Researcher: The target is a DUF2190 family protein from a Chloroflexota bacterium: MAALSGQKTVTTAGTAEALGSVNVQGPLMVKALTTNTGLAYIGNDGAGDVASTNGLPLLAGDVVVFDWVGNLASIMVDVAVDGEGVAWIVLDL

The starting nanobody, numbered sequentially along its chain, is: QVQLQESGGGLVQPGGSLRLSCAASGDISILFLVGWYRQAPGHQRELVAVKSYFGNELYTESVKGRFTISRDNARKMVYLQMNSLKPEDTAVYYCNAYRVFRISGSGSFYTYWGQGTQVTVSS

Folding the sequences together gives this model.
Amino acid sequence: MAALSGQKTVTTAGTAEALGSVNVQGPLMVKALTTNTGLAYIGNDGAGDVASTNGLPLLAGDVVVFDWVGNLASIMVDVAVDGEGVAWIVLDL
Amino acid sequence: QVQLQESGGGLVQPGGSLRLSCAASGDISILFLVGWYRQAPGHQRELVAVKSYFGNELYTESVKGRFTISRDNARKMVYLQMNSLKPEDTAVYYCNAYRVFRISGSGSFYTYWGQGTQVTVSS
């Protein structure tokens, strides 16, 4: 059974990682971890990456909702502080 | 479209105060994140303060307790109150905003920058 929620941390600040590999096919909520001390960045620059200059910054606890996500790999995550990240949850089943 | 225009910069003595204003054209109630960044000569542009749509705030460590970010959606203004100013605060200050819009498959947003306002703290 595919996961319906999860967390993603980025090992090295400045090196973006995919949010995950789960096939969602629906709306998705992403929340910056409440334990973050710096910004998380989320998005995709069209080349399969995101950087601090072209990602959407999220403060700890901030939330964004995507209307539809096919696969989590289409969303990239980066952070200002090593090992920080986001949580995600599928909204409709 | 959002356009940002900063004002309120100037020359001030150490220990003084300034209030920077950022006038936005358009409806800033749709802005996901507003903020102030600064750039001193020979340095990269750095975050000073940001305030999210949800009301969460983040300040760079060197300004905590001295600077306060605020927004007034009715007046289409973003402010930075700067107290206890130090020579190290000397920089060009830029207003910044993010607008998020919905697309399938990946998030999209626009970023907007003002042209900057000079703050100089010297005796």

Modeller: The structures and binding effects here are model predictions, so experiments might show something different.

Researcher: How does a nanobody variant with E57L, R102K and I103T bind compared with the starting design?

Modeller: It is predicted to bind more weakly. In the starting design, R102 in CDR3 forms a salt bridge with target D67, while E57 and I103 only graze target L59 and W68, respectively. Lysine keeps the charge but may pair less well than arginine's broad tip. The variant has no reliable pose to check this against, and the start remains the working design.

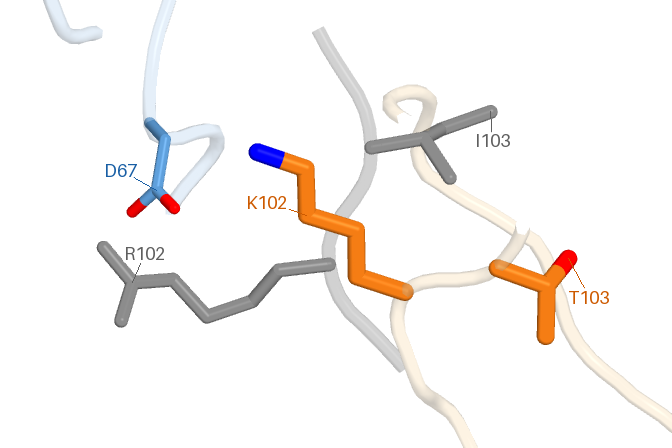
I103T and R102K overlaid on the earlier pose near target D67, with old side chains gray, new ones orange and target residues blue. Dashes in these pictures mark polar contacts in a single prediction; a bond that most other predictions lack is treated as absent in the text.

Researcher: Is Y98P with S104W, G105Q and F109Y a gain or a loss?

Modeller: A large predicted loss, with no dependable binding position. In the working design, Y98 rests on target L56 and P57, and F109 on target N54, G55 and L56. Proline removes one ring and may distort the base of CDR3, though any of the four substitutions could contribute.

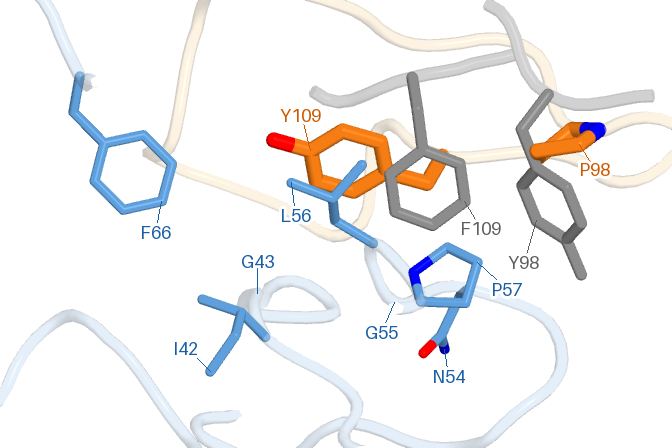
F109Y and Y98P near target N54, G55, L56 and P57.

Researcher: Which way does affinity move with S52K, Y98G and F109I?

Modeller: Sharply downward in the prediction. Both of those rings over target L56 disappear, along with the binder serine that hydrogen-bonds to target D62. No clear pose emerges, plausibly because two parts of the interface suffer at once.

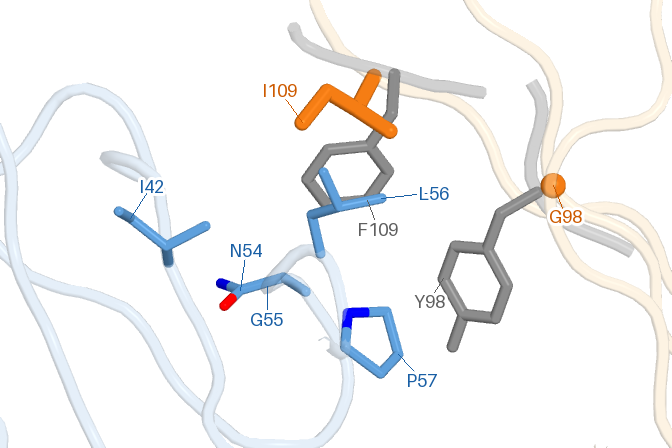
F109I and Y98G overlaid on the earlier pose near target G55, L56 and P57.

Researcher: How does S52Q alone compare with the working design?

Modeller: It is predicted to bind far more weakly and cannot be placed reliably. Binder S52, in CDR2, reaches target D62 with a small hydroxyl. Glutamine can also donate hydrogen bonds, so its extra length is the likely problem.

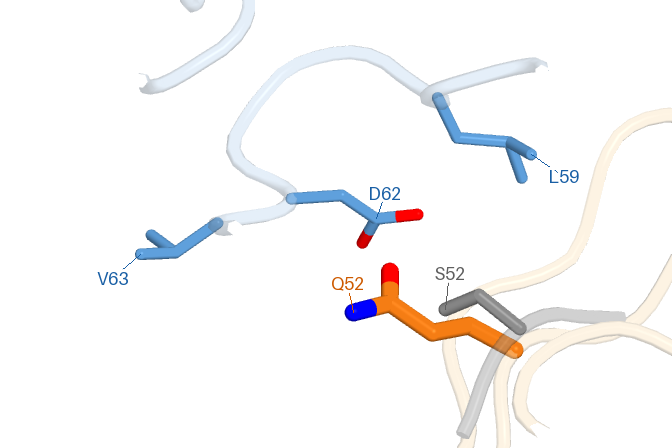
S52Q overlaid on the earlier pose near target L59, D62 and V63.

Researcher: Is G105N a gain or a loss?

Modeller: Seemingly neither; predicted binding is about the same. This CDR3 glycine skims target W68, and asparagine adds faint touches on neighbours including target F66, S74 and I75. Binder F32 also gains target V64. These additions apparently amount to little, so the substitution is not kept.

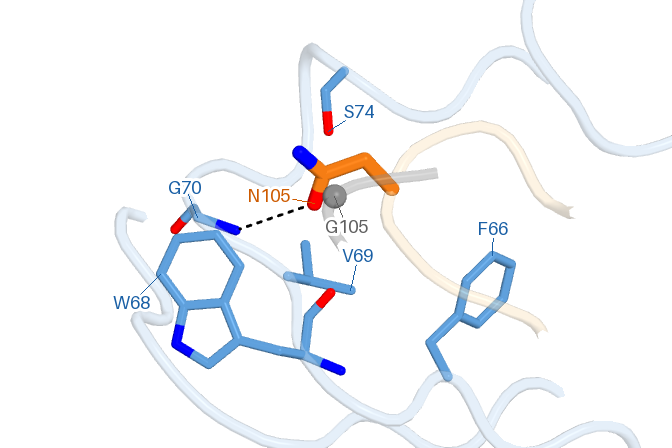
G105N near target F66, W68 and S74.

Researcher: Where does N56L take affinity?

Modeller: Steeply downward, by prediction. Binder N56, in CDR2, lies against target L59 and hydrogen-bonds to target D62. Leucine cannot make that bond and may leave the carboxylate poorly satisfied, although there is no trustworthy pose to show it.

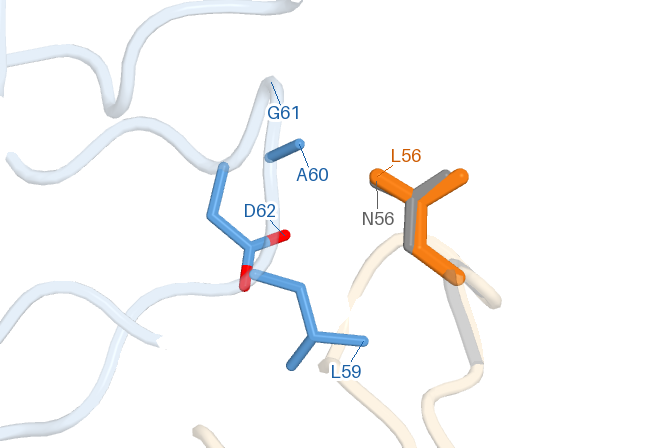
N56L near target L59, A60 and D62.

Researcher: Describe how the variant with L33I, V100A, S106D and F109I binds.

Modeller: Far more weakly than the working design, the model predicts, and without a settled pose. Before the substitutions, binder L33 meets target P57, V100 and F109 cover target L56, and S106 brushes target N44. Shrinking or reshaping three hydrophobic side chains probably loosens the fit.

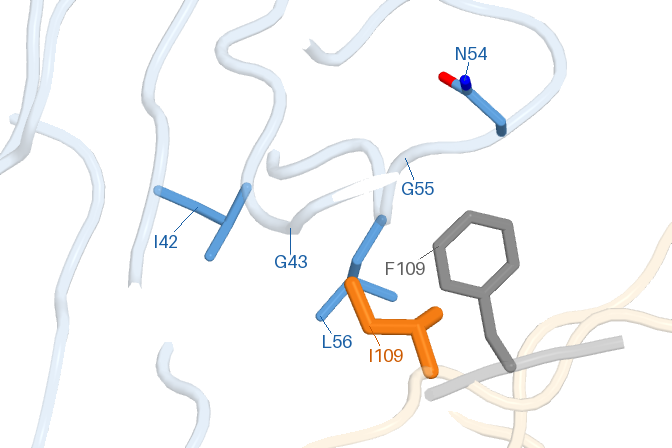
F109I near target N54, G55 and L56.

Researcher: Do F32W, S52R, S104I and S106A add up to a gain or a loss?

Modeller: A large computed loss. Binder F32, in CDR1, normally sits against target L56 and L58, where tryptophan may be too bulky. Arginine suits the charge of target D62 but, like glutamine and lysine, may not fit the serine's space. With the pose uncertain, both ideas remain inferences.

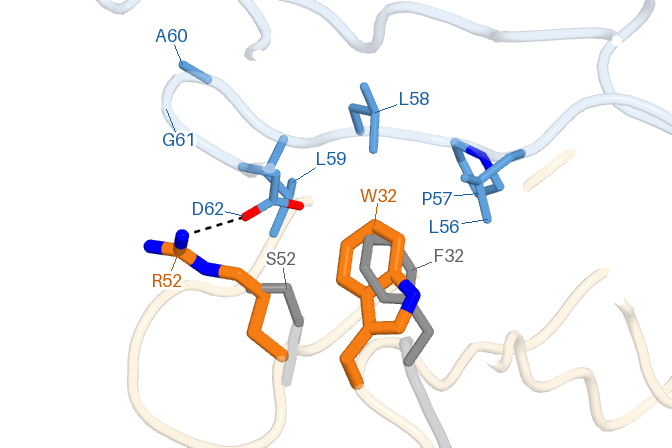
F32W and S52R near target L56, L58 and D62.

Researcher: Which direction does affinity move with I103L?

Modeller: Upward, in the prediction. The CDR3 isoleucine only grazes target W68, whereas leucine nestles against target V64 and F66, and its backbone hydrogen-bonds to that of target D67. Binder F32 also reaches target V64. Moving the side chain's branch away from the backbone seems to let the loop settle onto this hydrophobic strand. This becomes the working design.

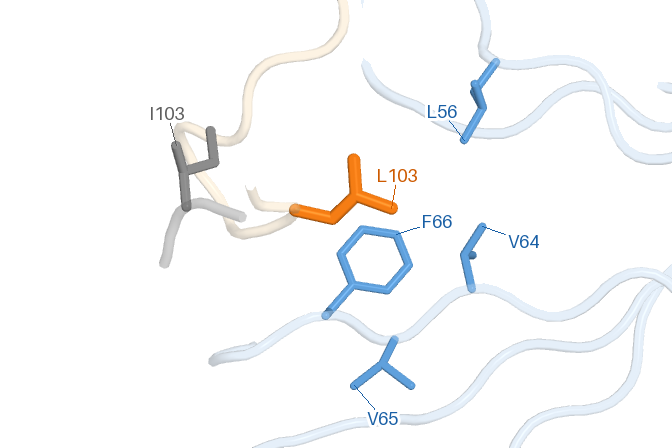
I103L near target L56, V64 and F66, with the old binder overlaid on the new pose.

Researcher: How does binding compare after adding Y53I, V100I, G105A and S106G?

Modeller: It is predicted to be tighter, and all four carry forward. Binder I100 keeps valine's contact with target L56, A105 lightly touches target N44, F66 and S74 as well as W68, and G106 now brushes target N44. Binder position 53 makes no lasting contact either way. These small differences do not clearly explain the gain.

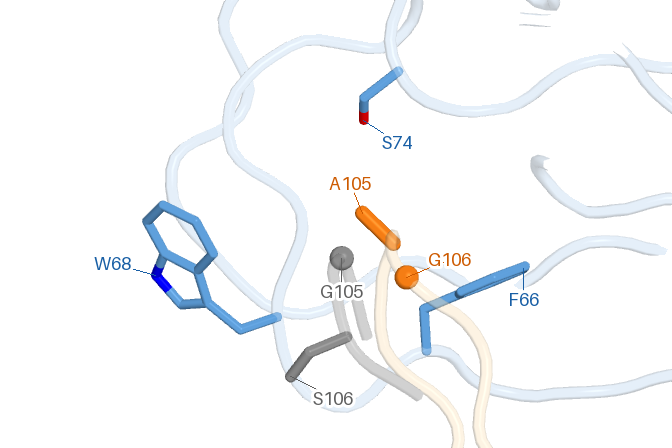
G105A and S106G near target F66, W68 and S74.

Researcher: Is Y98S with L103V and S104P a gain or a loss?

Modeller: A heavy predicted loss, leaving no credible pose. Serine removes the ring over target L56 and P57, valine shortens the reach toward target V64 and F66, and proline may bend the loop beside its backbone bond to target D67. Their effects cannot be separated.

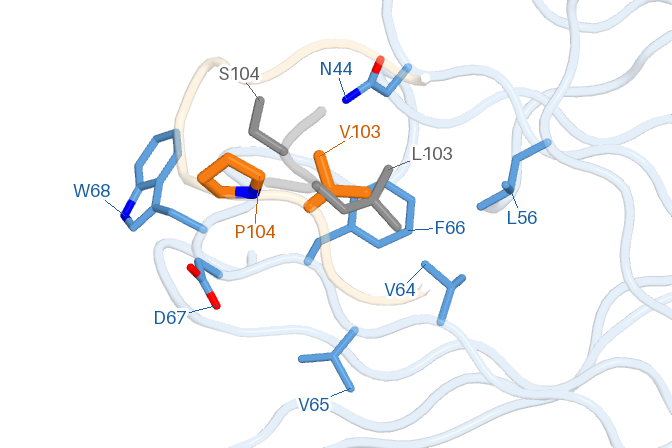
L103V and S104P near target V64, F66, D67 and W68.

Researcher: Which way does affinity go with L33Y, I100V, S108G and T111N?

Modeller: Far downward, as modelled. Binder S108 and T111 have no steady target contact, and valine at 100 already works in earlier designs. That casts suspicion on tyrosine crowding the spot where binder L33 meets target P57, but the variant cannot be positioned well enough to tell.

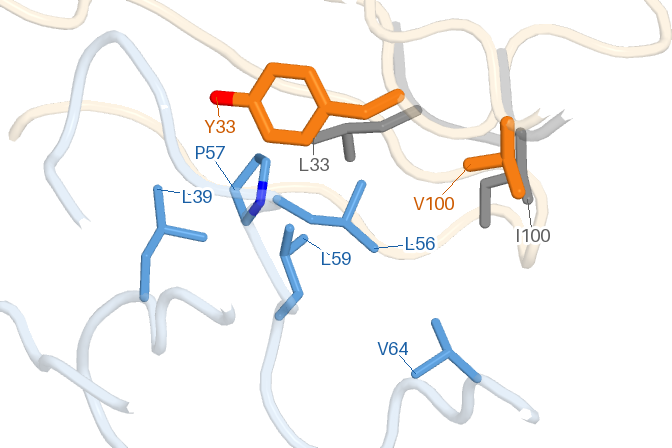
L33Y and I100V near target L56, P57 and L59.

Researcher: How does the variant with F54L, L58Y and S104A compare?

Modeller: It is expected to bind much more weakly, and its placement is unresolved. In the working design's CDR2, F54 covers target D62 and V63, while L58 fits against target G38, L39 and L59. Losing one ring and adding another may spoil both fits. Binder S104 has only glancing contacts to lose.

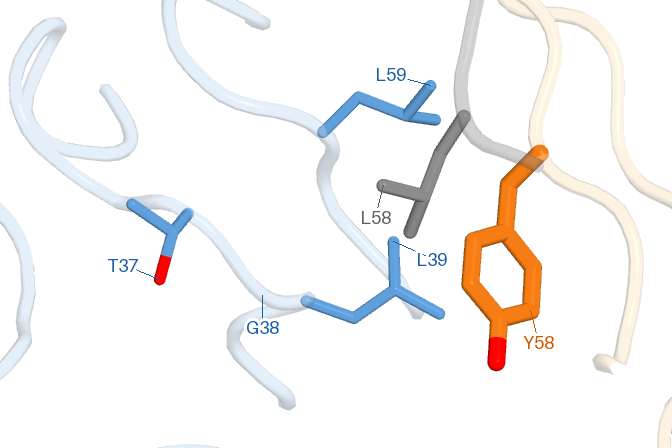
L58Y near target G38, L39 and L59.

Researcher: Are F32Y, V50I, N56S and F109Y together a gain or a loss?

Modeller: A predicted wash, so the working design stays. Binder Y32 gives up target L56 but hydrogen-bonds to the backbone of target V63, and Y109 bonds to the backbone of target N54 and L56. Binder I50 adds target L39 and P57, while binder L58 loses target L59. Serine at 56 preserves the bond to target D62, which leucine cannot make. The gains and losses may cancel.

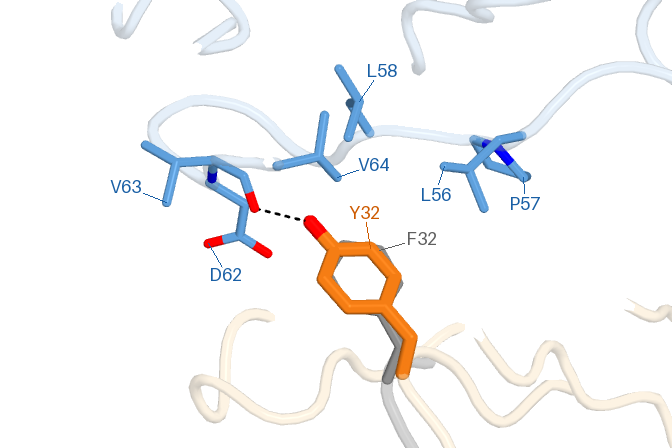
F32Y near target L56, L58, V63 and V64.

Researcher: Where does affinity move when F32Y comes with F54L and A105G?

Modeller: Sharply downward, by prediction. Binder L54 keeps target D62 but loses V63, and G105 retains only a light touch on target W68. Binder Y32 now bonds to target D62 and the P57 backbone, leaving target L58, and binder L33 gains target L59. Since F32Y is tolerated in the previous combination, the other two substitutions are likelier causes.

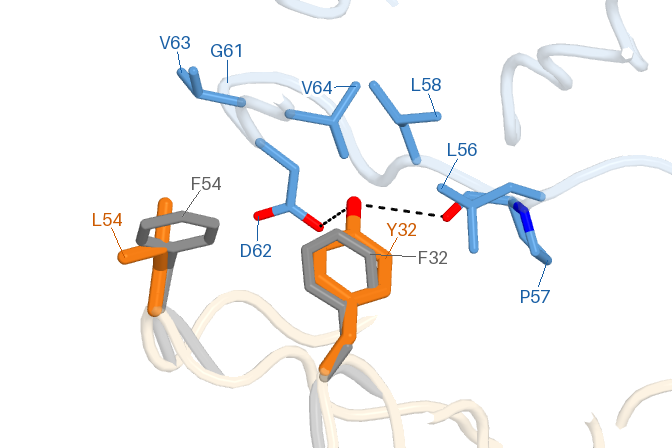
F32Y and F54L near target P57, D62, V63 and V64.

Researcher: Describe binding with F54G, E57V and L58F.

Modeller: It is predicted to be far weaker than the working design's. Glycine at 54 loses the contacts with target D62 and V63. Binder F58 holds target L39 and L59 but not G38, and position 57 still just skims target L59. Loss of the ring at 54 again looks costly, though it is not isolated.

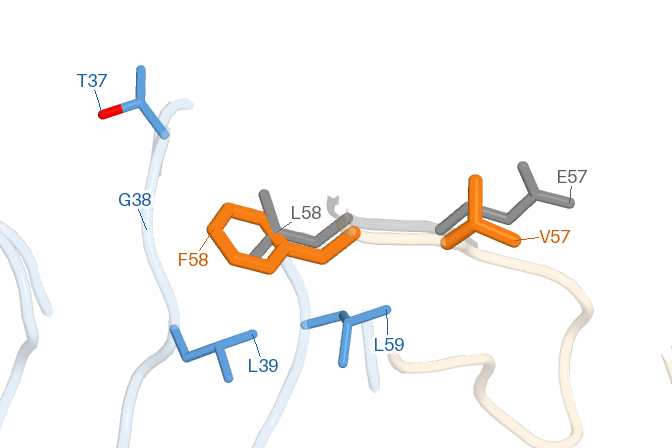
L58F and E57V near target G38, L39 and L59.

Researcher: Is A105P with S108G and T111N a gain or a loss?

Modeller: A predicted gain, and all three join the working design. Where alanine only brushes the surface, P105 presses against target F66, S74 and I75 and makes a backbone-to-backbone hydrogen bond with target N44. Binder L103 also gains target L56. Binder positions 108 and 111 still make no steady contact, so proline, which can stiffen a loop and add nonpolar surface, is a plausible but unproven cause.

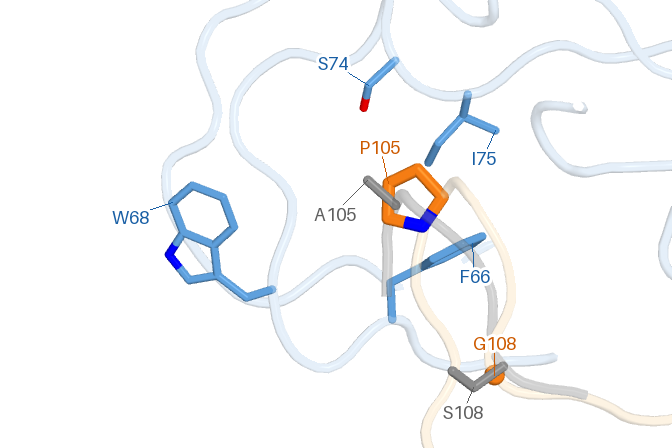
A105P and S108G near target F66, W68, S74 and I75.

Researcher: Which direction does affinity take with F32P, L33R, E57L and Y98G?

Modeller: Steeply downward in the model, with no convincing pose. Binder F32, L33 and Y98 together cover target L56 through L59, with F32 also on target V64. Removing two rings and bringing a charge to this nonpolar patch probably dismantles the packing, and none of the four is kept.

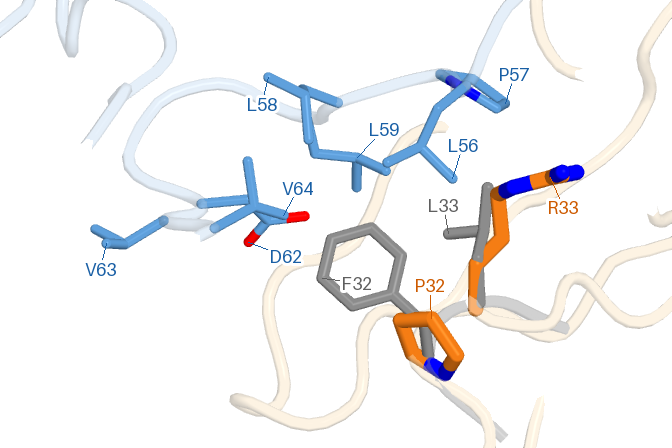
F32P and L33R overlaid on the earlier pose near target L56, P57, L58 and L59.

Researcher: Which design is best overall?

Modeller: The one carrying Y53I, V100I, I103L, G105P, S106G, S108G and T111N, which has a confidently modelled interface and is predicted to bind far better than the start: QVQLQESGGGLVQPGGSLRLSCAASGDISILFLVGWYRQAPGHQRELVAVKSIFGNELYTESVKGRFTISRDNARKMVYLQMNSLKPEDTAVYYCNAYRIFRLSPGGGFYNYWGQGTQVTVSS

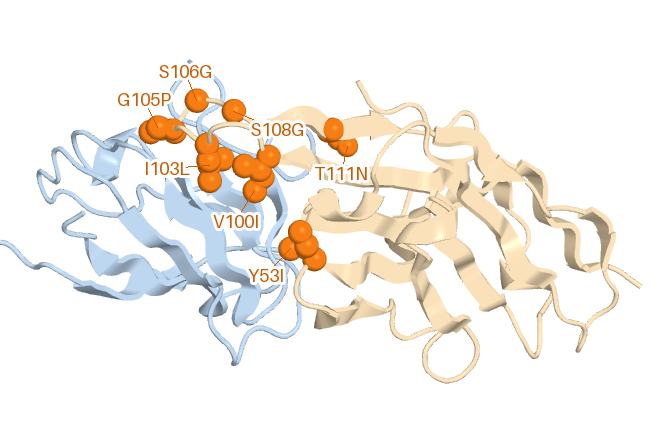
The final complex, with the target pale blue, the binder pale orange and side chains that differ from the start as orange spheres.

Researcher: What does this target want from a binder?

Modeller: The predictions favor hydrophobic cover for target L56 through L59, supplied by binder rings at 32, 98 and 109 and aliphatic side chains at 33, 50, 58 and 100. Around target D62, they favor small hydrogen-bond donors at binder 52 and 56, with phenylalanine at 54. In CDR3, they favor leucine at 103 against target V64 and F66, arginine at 102 beside target D67, and proline at 105 against target F66, S74 and I75.

They argue against a long side chain at binder 52, a nonpolar one at 56, and removal of the rings at 54, 98 or 109. The preferences at 52, 56 and 103 have support from single substitutions; the others are inferred from combined substitutions and modelled contacts.